# A nanobody against a molybdopterin synthase sulfur carrier subunit

The target was the sulfur carrier subunit of molybdopterin synthase from Chloroflexota, or possibly one domain of it. The structures and outcomes below were computed with a structural model, and although plausible, none was checked by experiment.

Target sequence: MEIKVHLFSILGDLLPAEARRGQATVSLSDGATVGDLLRQLGVDRRLGCQADEVVPRAGWQVTVNDRYEADPGRVLHDGELVRIFPPVAGG

Starting nanobody: EVQLVESGGGVVQPGGSLRLSCVASRILPSDHRMAWYRQTPGNQRDWLATIITPDAMIYADSVKGRFTVSRDNAKNTVYLQMNSLRPEDTALYYCRDDDDKYWGQGTLVTVSS

The two are predicted to dock like this:
Amino acid sequence: MEIKVHLFSILGDLLPAEARRGQATVSLSDGATVGDLLRQLGVDRRLGCQADEVVPRAGWQVTVNDRYEADPGRVLHDGELVRIFPPVAGG
Amino acid sequence: EVQLVESGGGVVQPGGSLRLSCVASRILPSDHRMAWYRQTPGNQRDWLATIITPDAMIYADSVKGRFTVSRDNAKNTVYLQMNSLRPEDTALYYCRDDDDKYWGQGTLVTVSS
């Protein structure tokens, strides 16, 4: 399946340099979750925490199709859009 | 020091397929992002695909659905499967380690009608 991602701030470095403005489409195995996506992109390593901690904690916010998502177990479907926002004001 | 060597290029008809290989001279860290680029004369290298993990790949729109990147960490090899080739895919194809910033020397693909 293909997932559209928009990784803000320092997380944009996880994408190829040619990925414009931190945006790319990622090919994942069917049935992958939000937590799986974050882990496979290396968000956990970049932030120094577990992928399931990023979603509910650490001040970073995740949306799926422009709706806030707090459950790293949320199953993703082909064509969905995941955005990851940095901590506000403390960025 | 790591050297990357591409192979598998050649001459192919439109609609045909090729599989490119990129072999590293030493064990690549399994967490290194590996990428394929191509270059036509007089132009910058165009990014084609990146493999972050065996299960996470990112493709340029121009090759999505036709090209597939994969890796075999046990063989220190990255592959690019190219299907439905078109004359505009004619280029020199490069492998790159995006984390250590090493480039291969390239392998030529010619798609001729």

Residues are numbered sequentially along each chain, without an antibody numbering scheme.

The starting design leaned mostly on its CDR2 loop. Its Met57 formed a backbone-to-backbone hydrogen bond with Ser27 in a target strand, while its Ile58 rested on the target's Pro16, Ala24 and Val26. The binder's Ile52 lay against Leu41 in a target helix, with Thr53 and Ala56 against the neighboring Gln40. Its Thr50 and framework Trp47 also met the target's Pro16, and its Trp47 and Tyr37 reached the target's Glu18. From CDR1, Arg33 hydrogen-bonded to the backbone of the target's Asp13 and Leu14.

Each variant carried one or two swaps in the nanobody and was compared with the working design, the best found up to that point.

(1) Swapping histidine 32 to asparagine in CDR1 left the ranking about level. Neither side chain had a lasting contact with the target. Elsewhere, the binder's Thr53 gained a hydrogen bond to the target's Gln40, and its Ile52 slipped off Leu41. The starting sequence remained the working design.

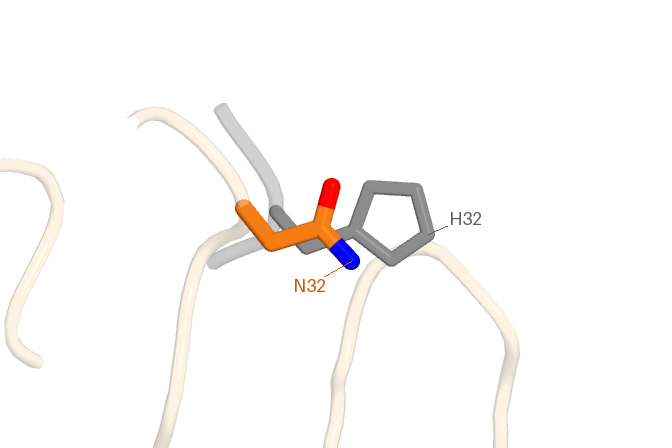
Histidine 32 to asparagine, with no target residue near enough to draw; close-ups show old side chains in gray, new ones in orange and target residues in blue. Throughout, dashed lines are the polar contacts of just the one model drawn; a bond that most other predictions lack is treated as absent in the text.

(2) With histidine 32 to asparagine and isoleucine 52 to phenylalanine, the variant ranked far higher. Asn32 still stayed clear of the target, but Phe52 reached both Leu15 and Leu41, where isoleucine had met only Leu41. The binder's Thr53 and Asp55 gained hydrogen bonds to the target's Gln40 and Ser29, respectively, while Tyr37 lost its bond to Glu18. Since Asn32 alone had made little difference, the gain probably came from the broad aromatic ring covering more hydrophobic surface. Both swaps entered the working design.

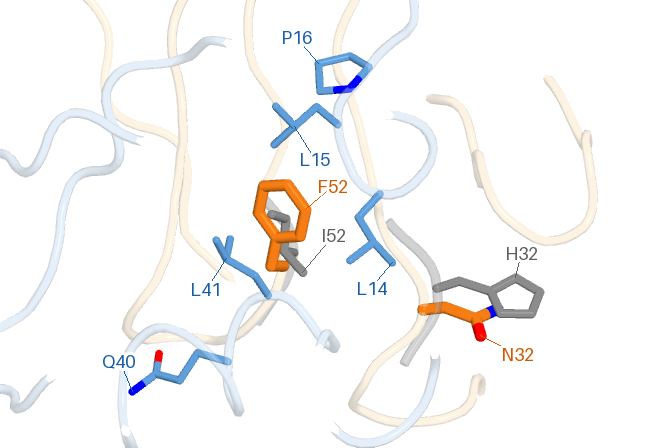
Isoleucine 52 to phenylalanine and histidine 32 to asparagine, with target Leu14, Leu15, Pro16, Gln40 and Leu41.

(3) Changing phenylalanine 52 to tyrosine and alanine 56 to proline made binding much less likely, by the model. No reliable placement on the target emerged. Tyrosine may have brought a polar hydroxyl among the target's leucines, or proline may have distorted CDR2 beside the target's Gln40. The two effects could not be separated, and neither swap was kept.

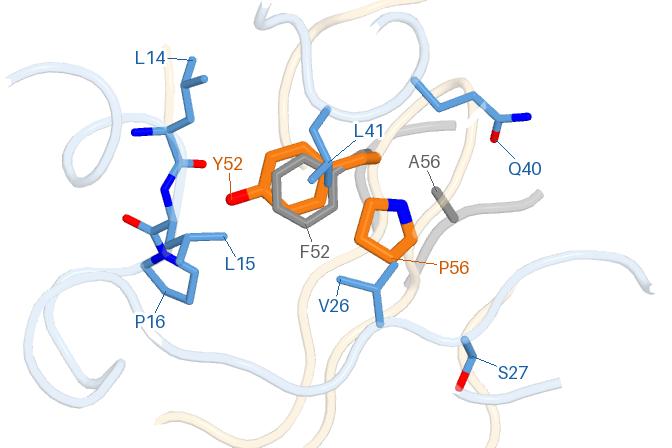
Phenylalanine 52 to tyrosine and alanine 56 to proline, overlaid on the earlier pose, with target residues including Leu15, Gln40 and Leu41.

(4) A swap of isoleucine 58 to lysine in CDR2 underperformed by a wide margin in silico. The isoleucine had fitted against the target's Pro16, Ala24 and Val26, whereas the lysine variant could not be placed with confidence. That nonpolar patch presumably offered a charged amine nothing in return for shedding its water. Ile58 stayed.

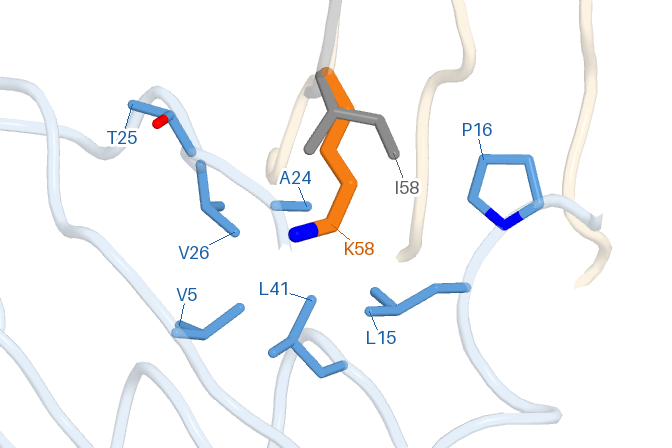
Isoleucine 58 to lysine, overlaid on the earlier pose, with target residues including Pro16, Ala24 and Val26.

(5) The variant combining arginine 33 to glutamine with phenylalanine 52 to isoleucine ranked far lower. Its position on the target was uncertain. It gave up both the arginine that bonded to the backbone of the target's Asp13 and Leu14 and the ring that covered Leu15 and Leu41. Either loss could have been responsible, and the working design was unchanged.

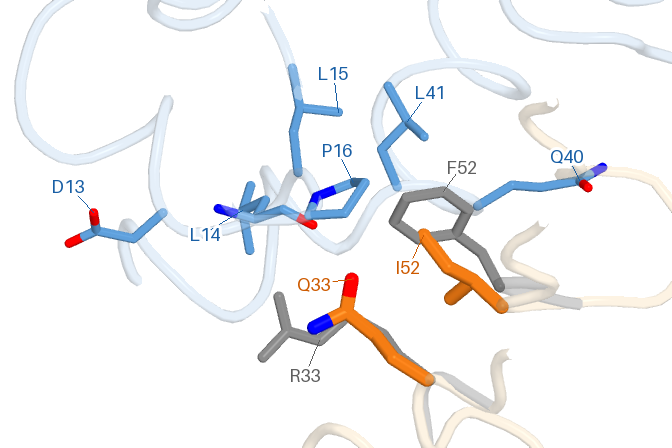
Arginine 33 to glutamine and phenylalanine 52 to isoleucine, overlaid on the earlier pose, with target residues including Asp13, Leu14, Leu15 and Leu41.

(6) Changing threonine 53 to asparagine in CDR2 gave a design expected to be a stronger binder. Threonine had pressed against the target's Gln40 and hydrogen-bonded to it, while asparagine only grazed it. However, the binder's Pro54 now rested on Gln40, and Asp55 bonded to it through both side chain and backbone. Asparagine is well suited to tight turns and may have let the loop settle so that its neighbors engaged the helix. This became the working design.

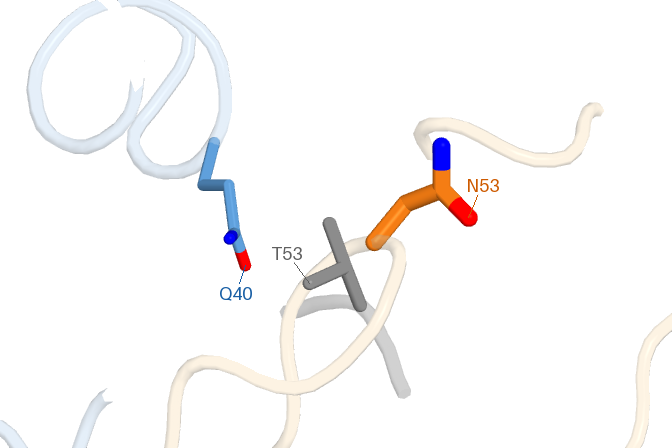
Threonine 53 to asparagine, with target Gln40.

(7) With isoleucine 58 changed to leucine, the ranking fell sharply. Leucine preserved the contacts with the target's Pro16 and Val26 but missed Ala24. The two side chains are isomers that branch at different carbons, so the patch apparently selected for shape as well as hydrophobicity. Isoleucine was retained.

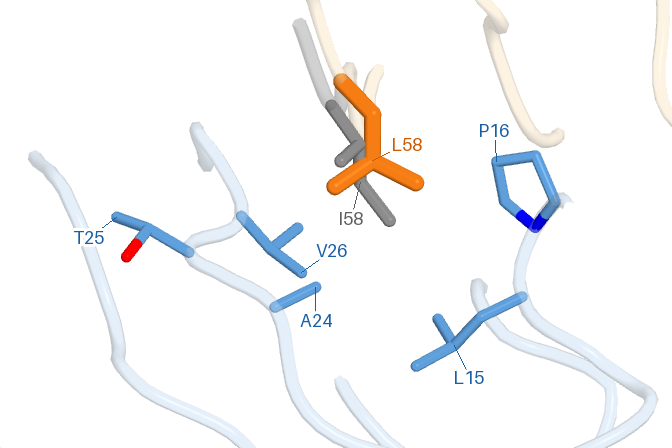
Isoleucine 58 to leucine, with target Leu15, Pro16, Ala24, Thr25 and Val26.

(8) Swapping alanine 56 to valine was predicted to give a much weaker binder. Alanine had sat against the target's Gln40 and bonded to it through its own backbone; with valine, the model found no convincing arrangement. There was probably too little room for two more methyl groups where the loop ran so close to the target. The swap was dropped.

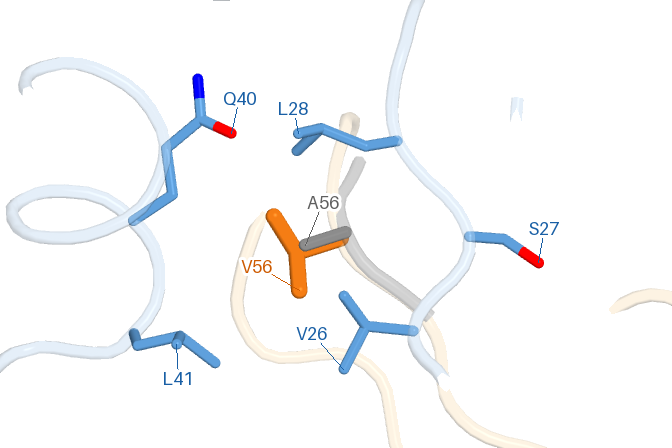
Alanine 56 to valine, with target Val26, Ser27, Leu28, Gln40 and Leu41.

(9) In CDR3, aspartate 99 to glutamate ranked lower. Aspartate had made no persistent contact, whereas the longer glutamate formed a salt bridge with the target's Arg45. The contacts did not explain the decline, though exposed salt bridges often contribute little because water competes for both charges. Asp99 remained.

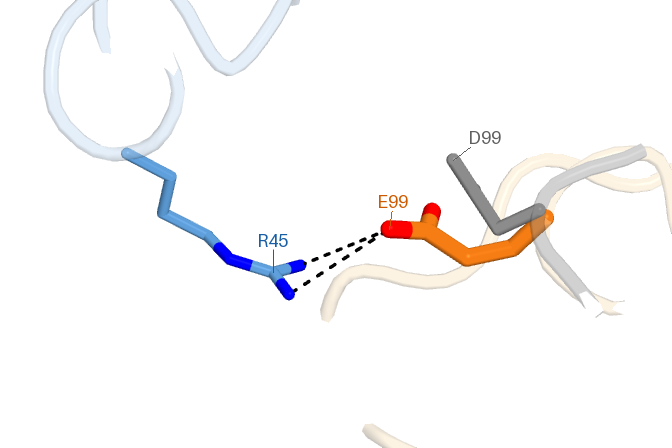
Aspartate 99 to glutamate, with target Arg45.

(10) The model judged binding far less likely after a swap of asparagine 53 to glutamate. Asparagine had only brushed the target's Gln40, yet its replacement left the complex without a dependable pose. A longer, charged side chain may have unsettled the turn that presented the binder's Pro54 and Asp55. The working design kept Asn53.

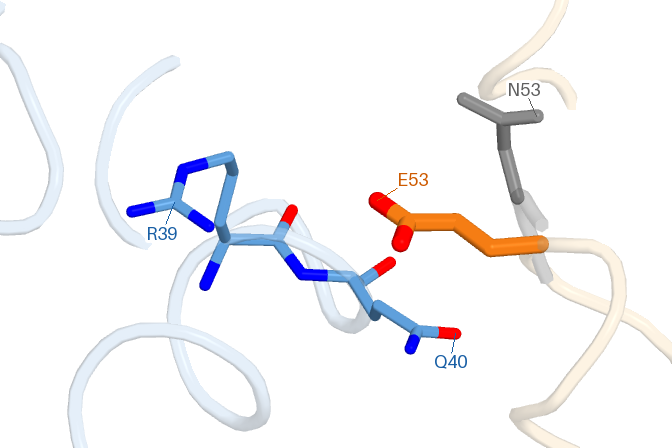
Asparagine 53 to glutamate, overlaid on the earlier pose, with target Arg39 and Gln40.

(11) Returning phenylalanine 52 to isoleucine, this time alone, underperformed heavily in silico. In the working design the ring now lay on the target's Gln40 and Leu41, and without it the placement became doubtful. This supported the reading of variant 2, that isoleucine covered too little of this surface. Phe52 stayed.

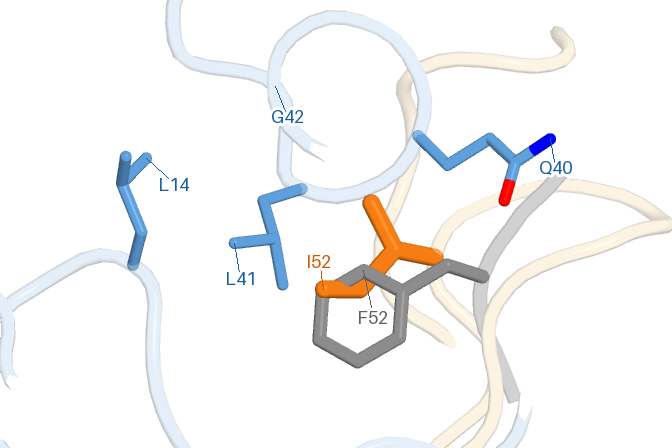
Phenylalanine 52 to isoleucine, with target Leu14, Gln40, Leu41 and Gly42.

(12) Together, arginine 33 to glutamine and proline 54 to serine ranked much lower. No trustworthy complex was predicted. Glutamine lacked the reach and charge of the arginine that had bonded to the target's backbone, and serine lacked the rigid ring that had rested on the target's Gln40. The share of each was unknown, and both were discarded.

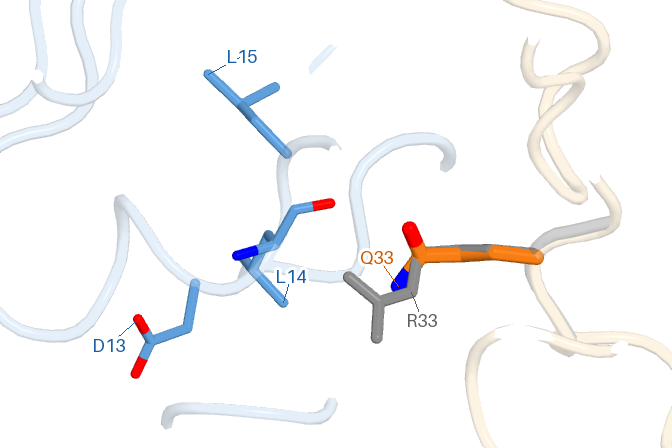
Arginine 33 to glutamine, overlaid on the earlier pose, with target Asp13, Leu14 and Leu15.

(13) The swap of tyrosine 59 to leucine, at the end of CDR2, outperformed the working design in silico. Neither residue held a contact with the target, and the only change noted was that the binder's Met57 stopped packing against the target's Ser27, though their backbone bond survived. The contacts left the gain unexplained. Leu59 was carried forward.

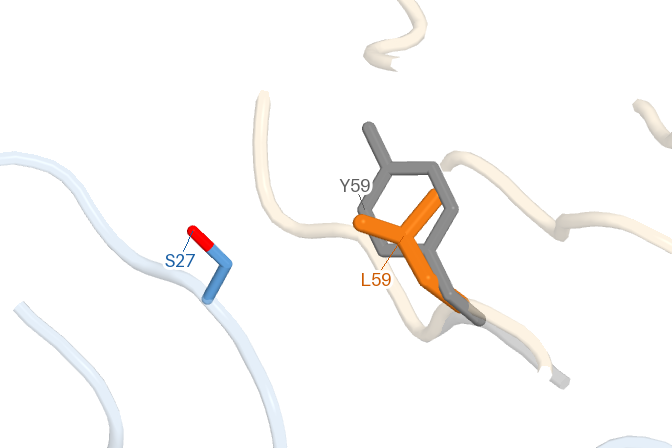
Tyrosine 59 to leucine, with target Ser27.

(14) Changing asparagine 53 to glutamine produced a variant expected to bind more weakly. Both amides made only glancing contact with the target's Gln40, so the contacts offered no reason. Considered alongside threonine and glutamate, the result suggested that the turn preferred a short, unbranched approach to a neutral amide. Asn53 was kept.

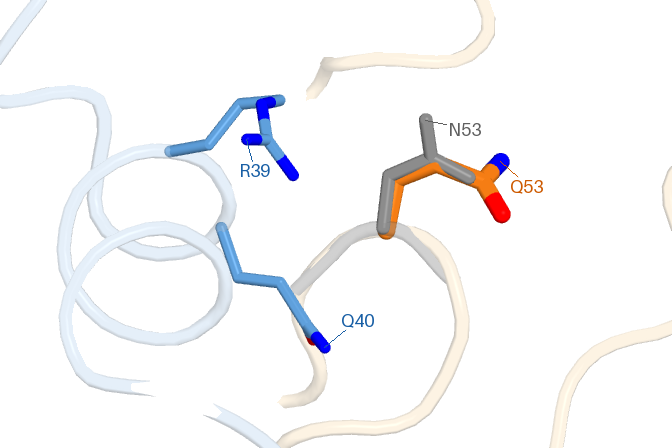
Asparagine 53 to glutamine, with target Arg39 and Gln40.

(15) With aspartate 55 changed to asparagine, the ranking hardly moved. Asparagine kept the hydrogen bond to the target's Ser29 and the bond from its own backbone to Gln40, losing only the side-chain bond to Gln40. That bond and the negative charge therefore seemed dispensable. The working design retained Asp55.

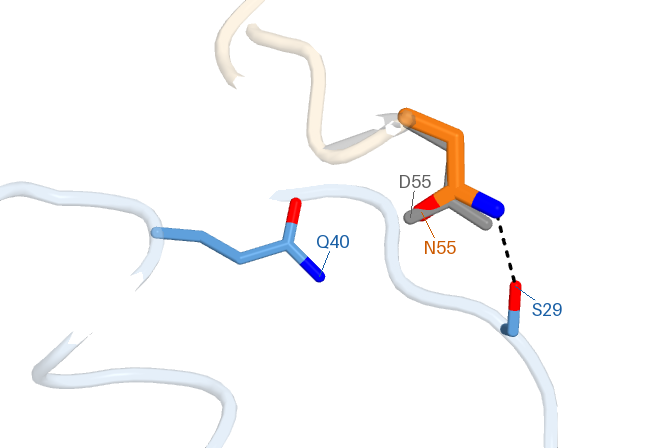
Aspartate 55 to asparagine, with target Ser29 and Gln40.

(16) Swapping arginine 33 to aspartate left the nanobody far less likely to bind, by the model. The arginine's bonds to the backbone of the target's Asp13 and Leu14 gave way to an uncertain pose. Backbone carbonyls accept hydrogen bonds, which arginine readily donates and a carboxylate cannot. Aspartate may also have been repelled by the target's Asp13. The swap was rejected.

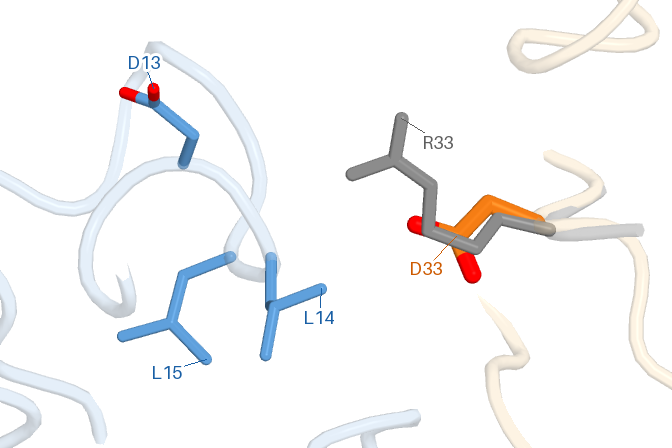
Arginine 33 to aspartate, overlaid on the earlier pose, with target Asp13, Leu14 and Leu15.

(17) A variant with arginine 33 to isoleucine and alanine 56 to methionine ranked far below the working design. Again the model could not settle on a placement. Isoleucine had no side-chain donor for the target's backbone, and methionine added bulk beside the target's Gln40. Each position had already proved sensitive alone, so either swap might have sufficed. Neither was adopted.

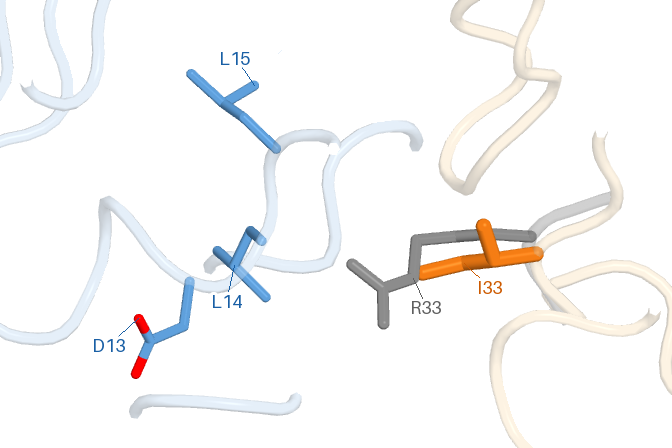
Arginine 33 to isoleucine, overlaid on the earlier pose, with target Asp13, Leu14 and Leu15.

The best design overall was variant 13, which carried Asn32, Phe52, Asn53 and Leu59. It ranked far higher than the start, and its interface was predicted with confidence.

Final nanobody: EVQLVESGGGVVQPGGSLRLSCVASRILPSDNRMAWYRQTPGNQRDWLATIFNPDAMILADSVKGRFTVSRDNAKNTVYLQMNSLRPEDTALYYCRDDDDKYWGQGTLVTVSS

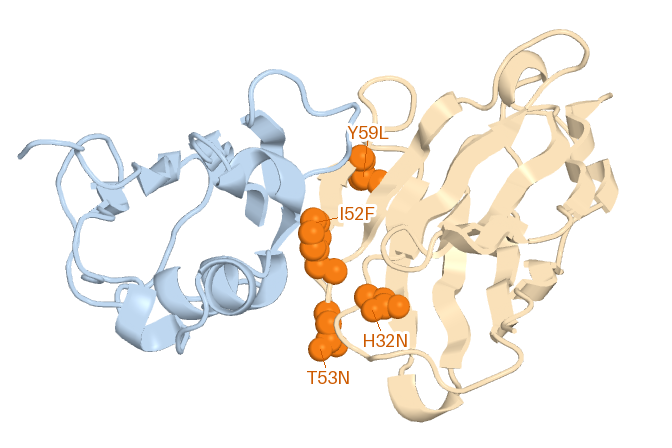
The whole final complex, with the target in pale blue, the binder in pale orange and the side chains that differ from the start as orange spheres.

Against this target, the predictions favored a closely fitted CDR2 with three supporting side chains: phenylalanine at binder position 52 over the target's Gln40 and Leu41, isoleucine at 58 on its Pro16, Ala24 and Val26, and CDR1 arginine at 33 donating hydrogen bonds to the backbone of its Asp13 and Leu14. Within the loop they favored asparagine at 53, a small alanine at 56, and either aspartate or asparagine at 55 facing the target's Ser29. Leucine outranked tyrosine at 59 for no evident reason. The final model also included the binder's Pro54 on Gln40, Met57 backbone-bonded to Ser27, Trp47 and Thr50 on Pro16, and Asp31 in a salt bridge with Arg45, though none of these was varied alone.

The predictions disfavored giving up Arg33 or the ring at 52, lengthening the side chain at 53, adding bulk at 56, and altering the charge or even the branching at 58. They also did not reward reaching for the target's Arg45 with a glutamate at 99.